A minibinder against 2-amino-4-hydroxy-6-hydroxymethyldihydropteridine pyrophosphokinase

The surface this binder covers is made mostly of loops, which present aromatic rings, prolines and exposed backbone groups among scattered charges. It belongs to 2-amino-4-hydroxy-6-hydroxymethyldihydropteridine pyrophosphokinase from Chitinophagaceae, an enzyme of folate synthesis. Binding has not been measured; all structures and outcomes here are computed predictions.

Target sequence: MNTAYLLTGGNMGSREAQLARAKTLIHEQAGKVIQASSLYETSAWGNIPQPAFLNQVLCVETTLDATALLYKVLDIEQQMGRERSIKYGPRIIDIDVLLYEDLILETADLTVPHPFLHVRRFTLVPLAEIAPHFIHPVLNKSIHQLLLECPDALDVKKFSPENE

Starting binder, 80 residues: MDESMRRLMEEYRELMRRSATNPSLRPEARRLRYVYLPAVIAWLRRNGFMRRFYDYHPPPLSPPRSFEEAHAFLEALEEQ

Predicted complex (target, then binder):
């Protein structure tokens, strides 16, 4: 049984419902979801007219190795109707592997720790909510420290539908 | 481009080149890739290039392919 952290995100349709469906499919097919962050909304990048993203980090206990986990989450994306006809087309769901135990892996298909996790606030904010003390195995810094040092200034807000 | 960033770019180039033919340097090269990226992002932000960088690597849609894309963006800026 191994611990992995996944990032889910989407900007199409009922975003909250799609992230909830992805969480359910991950729990059923990839491994037990033992923690989930709040949902976080990222402001529209550069005032481009497209919907804002919602993101969530999941902590998953799995029997899959890191490569098998990647292919499982890609399969879940396909089950949710992801189309890859246009590089920048609409996205119902993206699922990224952020961390897998203290594994450091670089293959043609997978880089773990995720190469950009420490420079993206939309990743670090939800990850720091549920794993602030986790030590990045390459950088030897906690997730909390990485968030404090993050050079990204994109606005990331906790999503609260009740307060809207 | 300031001198400290130029030195970091040169250190990055040199270590990537050496590690291609020397496997014992792989752990050091990997660490440099992870450390280099936040320095690149911080420099781009301070100098007003973040919008152009995000045009190539939009953060909410999909990740860029590799660490090397951030470095290549800096090299393209330096040659202008």
């Amino acid at each position: 049984m191994n611990t992995a952290y996944l990032l889910t995100g989407g900007n199409m349709g009922s975003r909250e419902a799609q992230l909830a469906r992805a969480k359910t499919l991950i729990h059923e097919q990839a491994g037990k979801v033992i923690q989930a962050s709040s949902l976080y909304e990222t402001s529209a990048w550069g005032n481009i007219p497209q919907p804002a993203f919602l993101n969530q980090v999941l902590c998953v206990e799995t029997t899959l190795d890191a490569t098998a986990l990647l292919y499982k989450v890609l399969d879940i994306e396909q089950q949710m109707g992801r189309e890859r006809s246009i590089k920048y087309g609409p996205r119902i769901i993206d699922i990224d592997v952020l961390l897998y135990e203290d594994l450091i892996l670089e293959t043609a298909d997978l880089t773990v720790p995720h190469p950009f996790l420490h420079v993206r606030r939309f990743t670090l904010v939800p990850l720091a909510e549920i794993a602030p003390h986790f030590i990045h195995p390459v950088l030897n810094k906690s997730i909390h420290q990485l968030l404090l040092e993050c050079p990204d200034a994109l606005d990331v807000k906790k999503f609260s539908p009740e307060n809207e | 481009m300031d001198e400290s960033m130029r030195r970091l770019m040169e250190e990055y180039r040199e270590l990537m080149r050496r590690s291609a033919t020397n496997p014992s340097l792989r752990p050091e090269a990997r660490r440099l890739r992870y450390v280099y990226l936040p320095a690149v992002i911080a420099w781009l932000r301070r100098n007003g290039f973040m919008r152009r960088f995000y045009d190539y690597h939009p953060p909410p849609l999909s990740p860029p392919r590799s660490f090397e894309e951030a470095h290549a963006f800096l090299e393209a800026l330096e040659e202008q």

The binder's second helix supplies much of the starting interface. Its Y34 lies among target P113, H118, H136, V138 and L139, while its L37, P38 and I41 cover a largely nonpolar patch around target F116, V119 and P151. Binder R30 and R33 form salt bridges with target E106. The third helix and the following loop reach target W45 and its surroundings, and F67 of the fourth helix meets target P115. Each mutant is made from, and compared with, the current lead, meaning the best design so far.

The mutant V35F, in the second helix, is predicted to bind more weakly than the starting design. Valine only grazes target L139, and phenylalanine settles against it, but binder R31 loses its hydrogen bond to the backbone of target V138. The added nonpolar contact may not repay that loss.

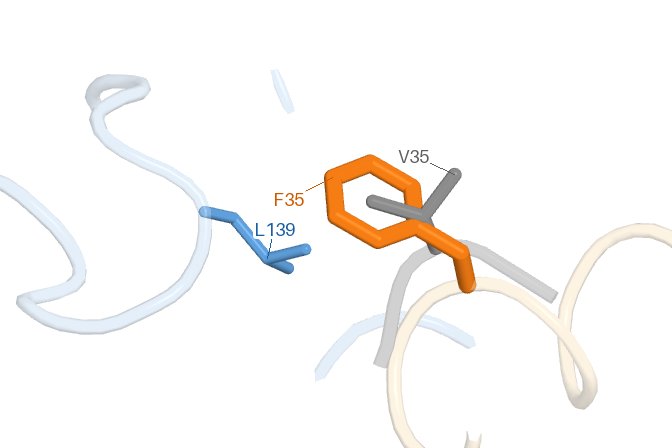
V35F beside target L139, with the old side chain in gray, the new one in orange and the target in blue. Dashes in these pictures mark polar contacts in a single prediction; the text counts only contacts that most of the models share.

The swap L37V is far inferior by the score. Leucine reaches from the second helix to target F116 and V119, whereas the valine mutant cannot be placed on the target reliably. Valine is shorter and less suited to a helix, so both reach and helix stability may suffer.

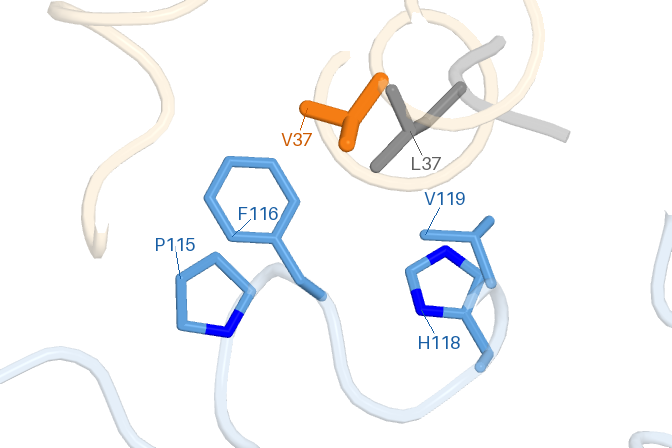
L37V with target P115, F116, H118 and V119.

In the third helix, R51V weakens predicted binding. Arginine donates a hydrogen bond to the backbone of target G46, while valine finds no lasting partner. The binder shifts toward target P115 and F116, and its Y34, L37 and P38 let go of target L139, V119 and P151, respectively. The cost may lie in this wider rearrangement more than in the missing bond.

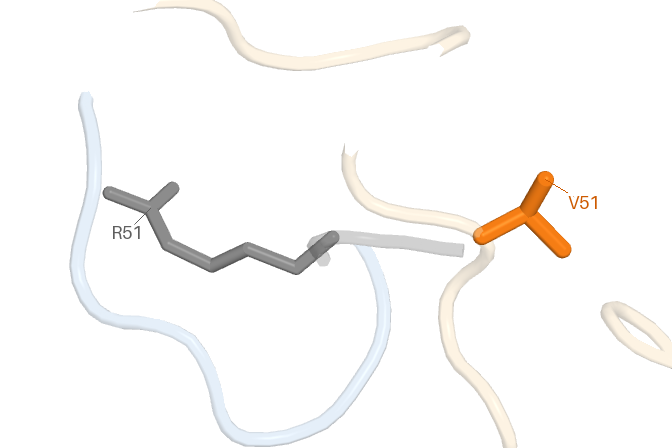
R51V, with the old binder laid onto the new pose and no target residue near enough to draw.

With E69K, in the fourth helix, the binder is predicted to bind more tightly, and this mutant becomes the current lead. Neither glutamate nor lysine makes steady contact with the target, but binder R65 gains a salt bridge to target D96. One plausible reading is that the glutamate competes for R65, and that reversing its charge frees the arginine to face the target.

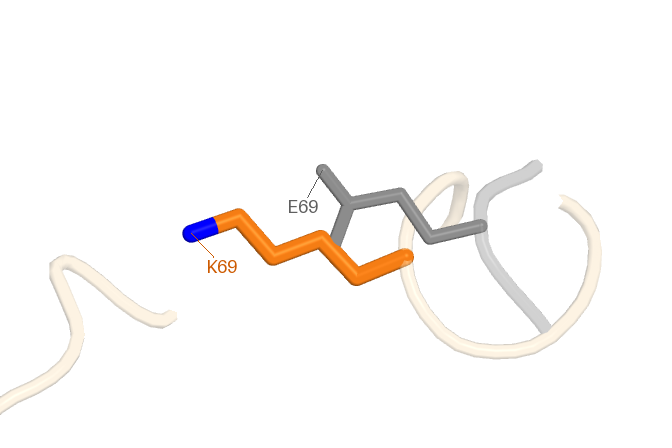
E69K, with no target residue close enough to be shown.

The double mutant D55T/S66G is predicted to bind far more weakly than the current lead. In the third helix, D55 hydrogen bonds to target N47 and to the backbone of N47 and I48; in the fourth, S66 just brushes target P115 and F116. The mutant has no dependable pose. Threonine may be a poor substitute for the carboxylate, and glycine may loosen its helix, but the effects cannot be separated.

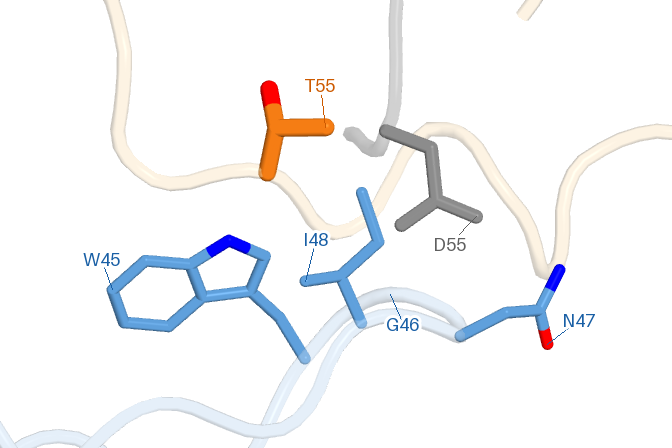
D55T, laid onto the earlier design's pose, with target W45, G46, N47 and I48.

I41Y gives a mutant that is far inferior by the score. Isoleucine, in the second helix, rests on target V119 and P151; tyrosine lies against F116 instead. The displaced binder gains contacts with target P115 and T111, but its R31, Y34 and L37 lose their holds on target V138, L139 and V119. The large ring seems harder to accommodate than isoleucine.

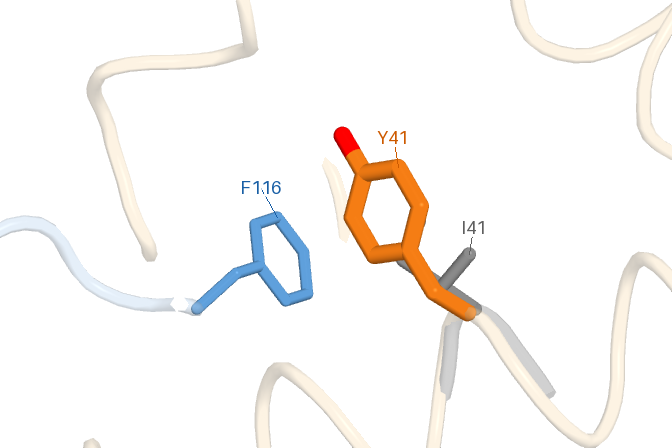
I41Y and target F116, with the old binder superimposed on the new pose.

The neighboring swaps I41V/A42V also weaken predicted binding greatly. Binder V41 trades target V119 and P151 for F116, and V42 loses alanine's faint contact with P151. As the pose moves, binder Y34, L37 and P38 part from target L139, V119 and H118. Shorter reach at position 41 or adjacent branched residues in a helix could each be responsible.

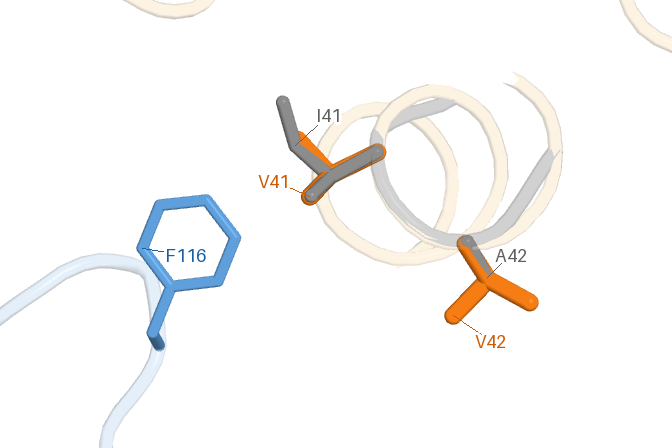
I41V/A42V near target F116, with the old binder laid onto the new pose.

In the binder's loop, P58R leaves the score essentially unchanged. In the current lead, proline only skims target W45 and Q50, and arginine finds no stable partner. Binder P59 and P60 lose contact with target F122 and F53, apparently at little cost. The swap is not kept.

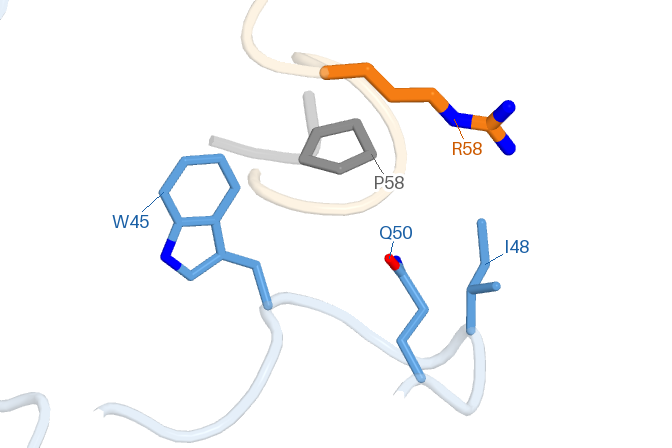
P58R with target W45, I48 and Q50.

The mutant A42V/R45P is inferior by the score. Binder R45 lies against target A153, a contact proline does not keep, and position 42 moves from the edge of target P151 onto F116. The shifted binder also lifts its L37 off target F116 and V119. Proline may distort the second helix, although the valine could share the blame.

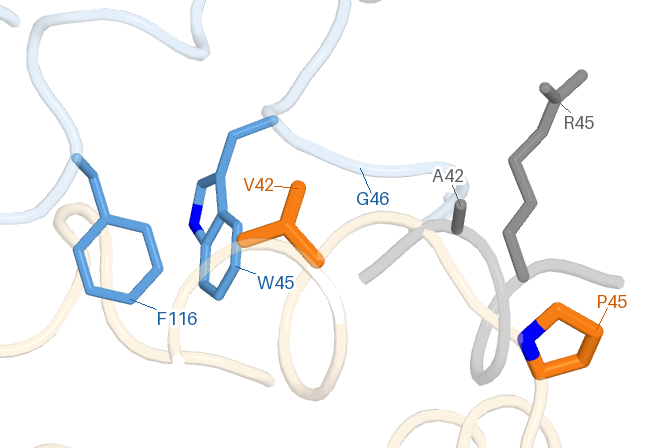
A42V/R45P with target W45, G46 and F116, the old binder overlaid on the new pose.

With the loop swap P59K, the binder is predicted to bind more weakly. Proline nestles against target W45, R120 and F122, whereas lysine holds on to none of them. The pose shifts, binder Y54 loses its hydrogen bond to target D152, and binder P60 leaves target W45 and F53. A compact nonpolar residue probably suits this aromatic site better than a flexible cation, especially beside a target arginine.

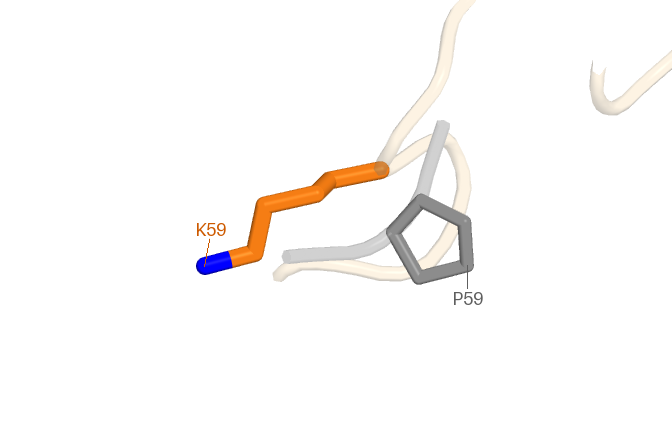
P59K, with the old binder laid onto the new pose and no target residue within drawing range.

The pair P38H/L61R is superior by the score and joins E69K in the current lead. Histidine keeps proline's contacts with target H118, V119 and P151 and adds a hydrogen bond to the backbone of E149; removing proline may also relax the second helix. In the loop, leucine scarcely reaches target D94, while arginine forms salt bridges with target E77 and D94, though close to the target's positively charged R82 and R84. Binder R31, F53 and S66 gain contacts with target V138, F116 and P115, and the bridge from binder R65 to target D96 disappears. Neither swap can be credited alone.

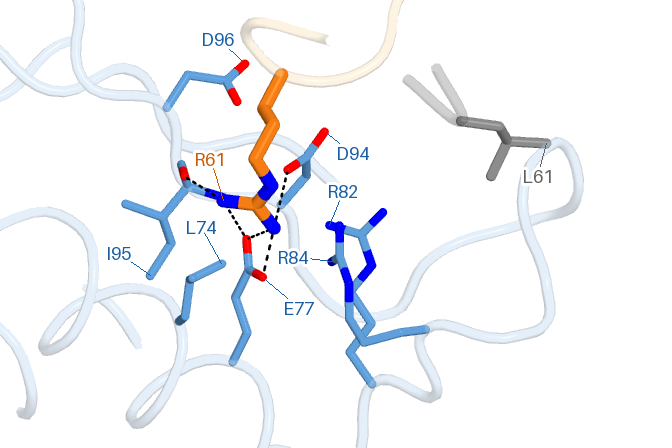
L61R among target E77, R82, R84, D94 and D96, with the old binder laid onto the new pose.

Made from this lead, I41Y/P58R is predicted to bind more weakly. Tyrosine now retains target V119 and P151 and adds F116, while arginine keeps proline's contact with target Y88 and hydrogen bonds to it through its own backbone. However, binder R45 loses its bond to the backbone of target P151, and binder R51 and F53 no longer lie against target G46 and F116. The earlier single swaps cast suspicion on tyrosine, though they come from a different lead.

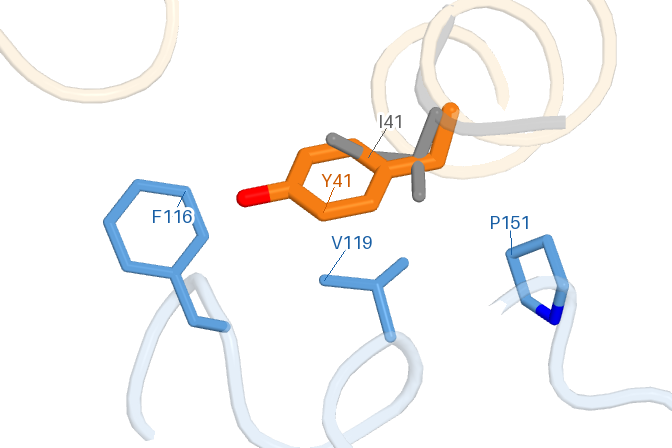
I41Y with target F116, V119 and P151.

F67L, in the fourth helix, is inferior by the score. The phenyl ring rests on target P115, and leucine makes no steady contact. Binder Y34 and P63 pick up target P115 and H114, but packing against target V138, P113 and F122 is reduced. Aromatic faces pair well with proline rings, which may be why another hydrophobic residue is not enough.

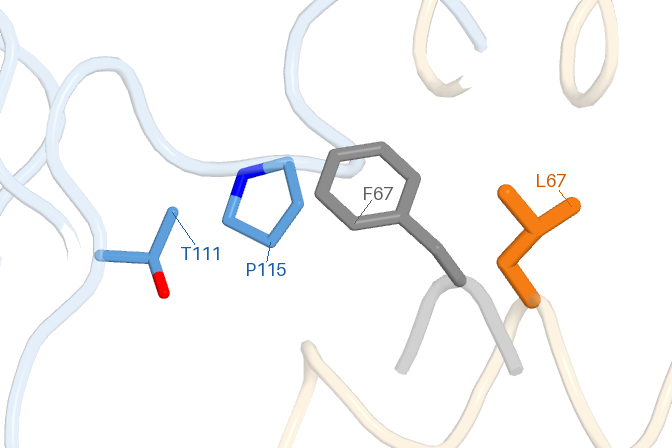
F67L beside target T111 and P115.

The mutant R51G/P59V is predicted to bind about as tightly as the current lead, which stays in place. Glycine gives up arginine's hydrogen bonds to target G46 and N47. Valine keeps target W45 but not F122, and binder P60 gains contact with target R120. The arginine's bonds thus appear dispensable in this pairing, and valine seems to preserve enough of proline's nonpolar contact, although one swap could be offsetting the other.

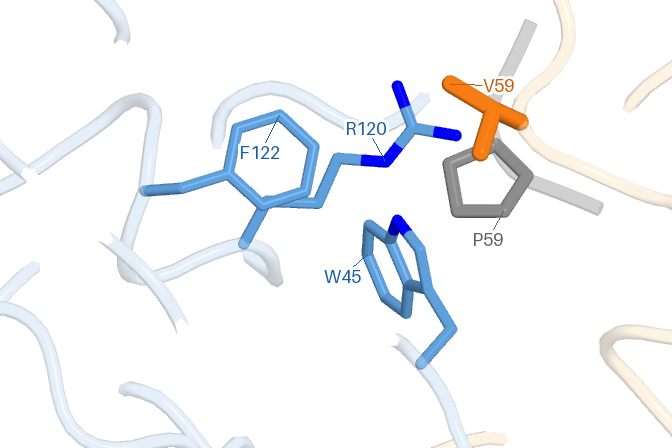
P59V with target W45, R120 and F122.

Predicted binding weakens with H38W/R51L. Tryptophan retains histidine's contacts, including the bond to the backbone of target E149, and also leans on that residue. Leucine only brushes target W45 and G46. The pose shifts, and binder R31, F53 and D55 lose packing against target V138, F116 and G46. Since the glycine mutant tolerates losing the bonds at position 51, the cause may be leucine's shape, tryptophan's bulk or both.

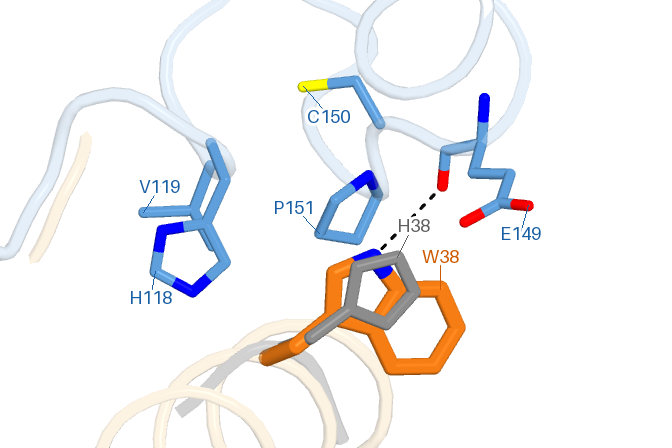
H38W with target H118, V119, E149, C150 and P151.

The loop swap R61K is about level by the score and is not adopted. The salt bridges to target E77 and D94 vanish, as does the close approach to R82 and R84, and the lysine's backbone hydrogen bonds to target R120. Lost attraction and relieved repulsion may roughly cancel, which cautions against attributing the gain from P38H/L61R to those bridges.

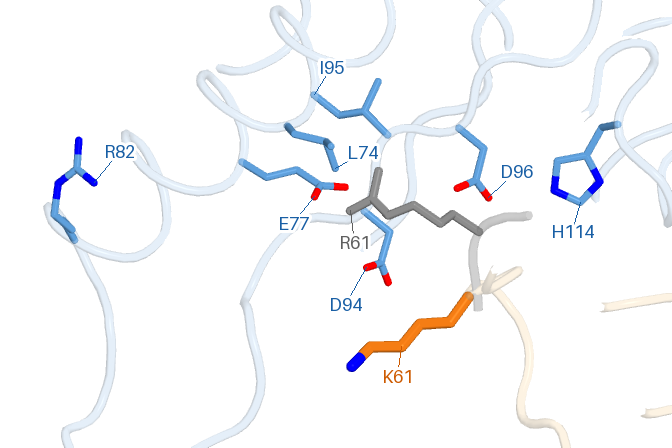
R61K with target E77, R82, D94, D96 and H114.

The mutant Y34F/Y54N is predicted to bind more weakly. Phenylalanine stays against target H118, H136, V138 and L139, but loses both the packing with P113 and the hydroxyl's hydrogen bond to its backbone. Asparagine, in the third helix, still touches target W45. The missing bond is the visible suspect, though the smaller side chain at position 54 may matter too.

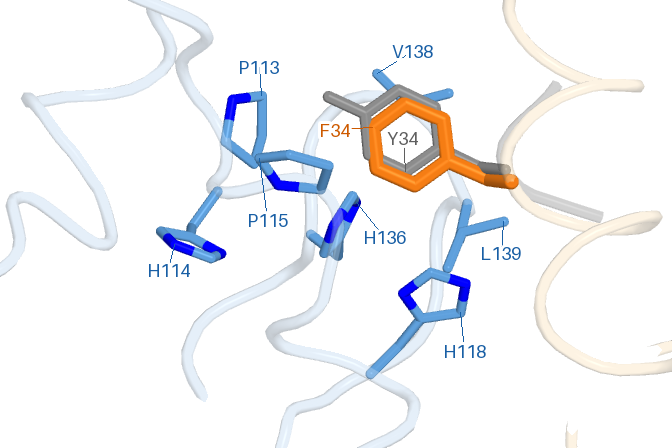
Y34F with target P113, H118, H136, V138 and L139.

The best design overall is P38H/L61R/E69K. It is predicted to bind far more tightly than the starting binder, and its interface is modelled with confidence.

Final sequence: MDESMRRLMEEYRELMRRSATNPSLRPEARRLRYVYLHAVIAWLRRNGFMRRFYDYHPPPRSPPRSFEKAHAFLEALEEQ

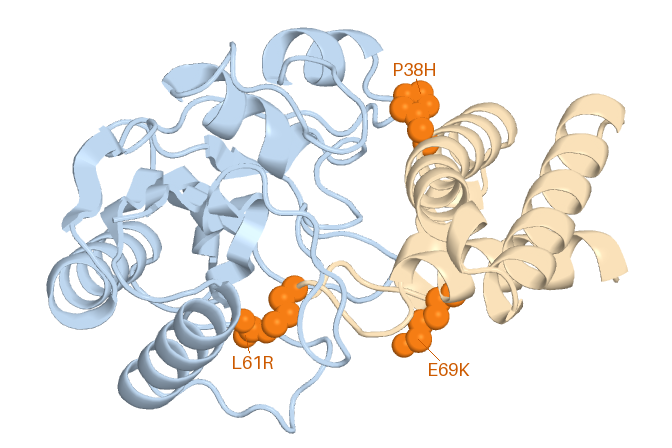
The whole final complex, with the target in pale blue, the binder in pale orange and the P38H/L61R/E69K side chains as orange spheres.

On this target, the predictions favor a second helix seated across the target's F116, H118, V119 and P151. They prefer tyrosine at binder position 34, where it offers both a ring and a hydroxyl, and the aliphatic side chains of leucine at 37 and isoleucine at 41. Histidine at 38, which bonds to the target backbone, is favored together with a positive residue at 61, either arginine or lysine. Elsewhere on the binder, they favor an aromatic ring at 67 against target P115, a compact nonpolar residue at 59 against target W45, and lysine over glutamate at 69, outside direct contact. Aspartate at 55 appears worth keeping for its bonds to target N47, though here, as at binder positions 34 and 38, the evidence comes only from paired swaps.

The predictions disfavor valine at binder position 37, large rings at 35 and 41, lysine at 59, and the mutants carrying valine at 42, proline at 45 or a branched hydrophobic residue at 51. Several inferior mutants gain contacts around target P115 and F116 while losing them at V119 and L139, so a new contact appears to be worth little if it unseats the second helix.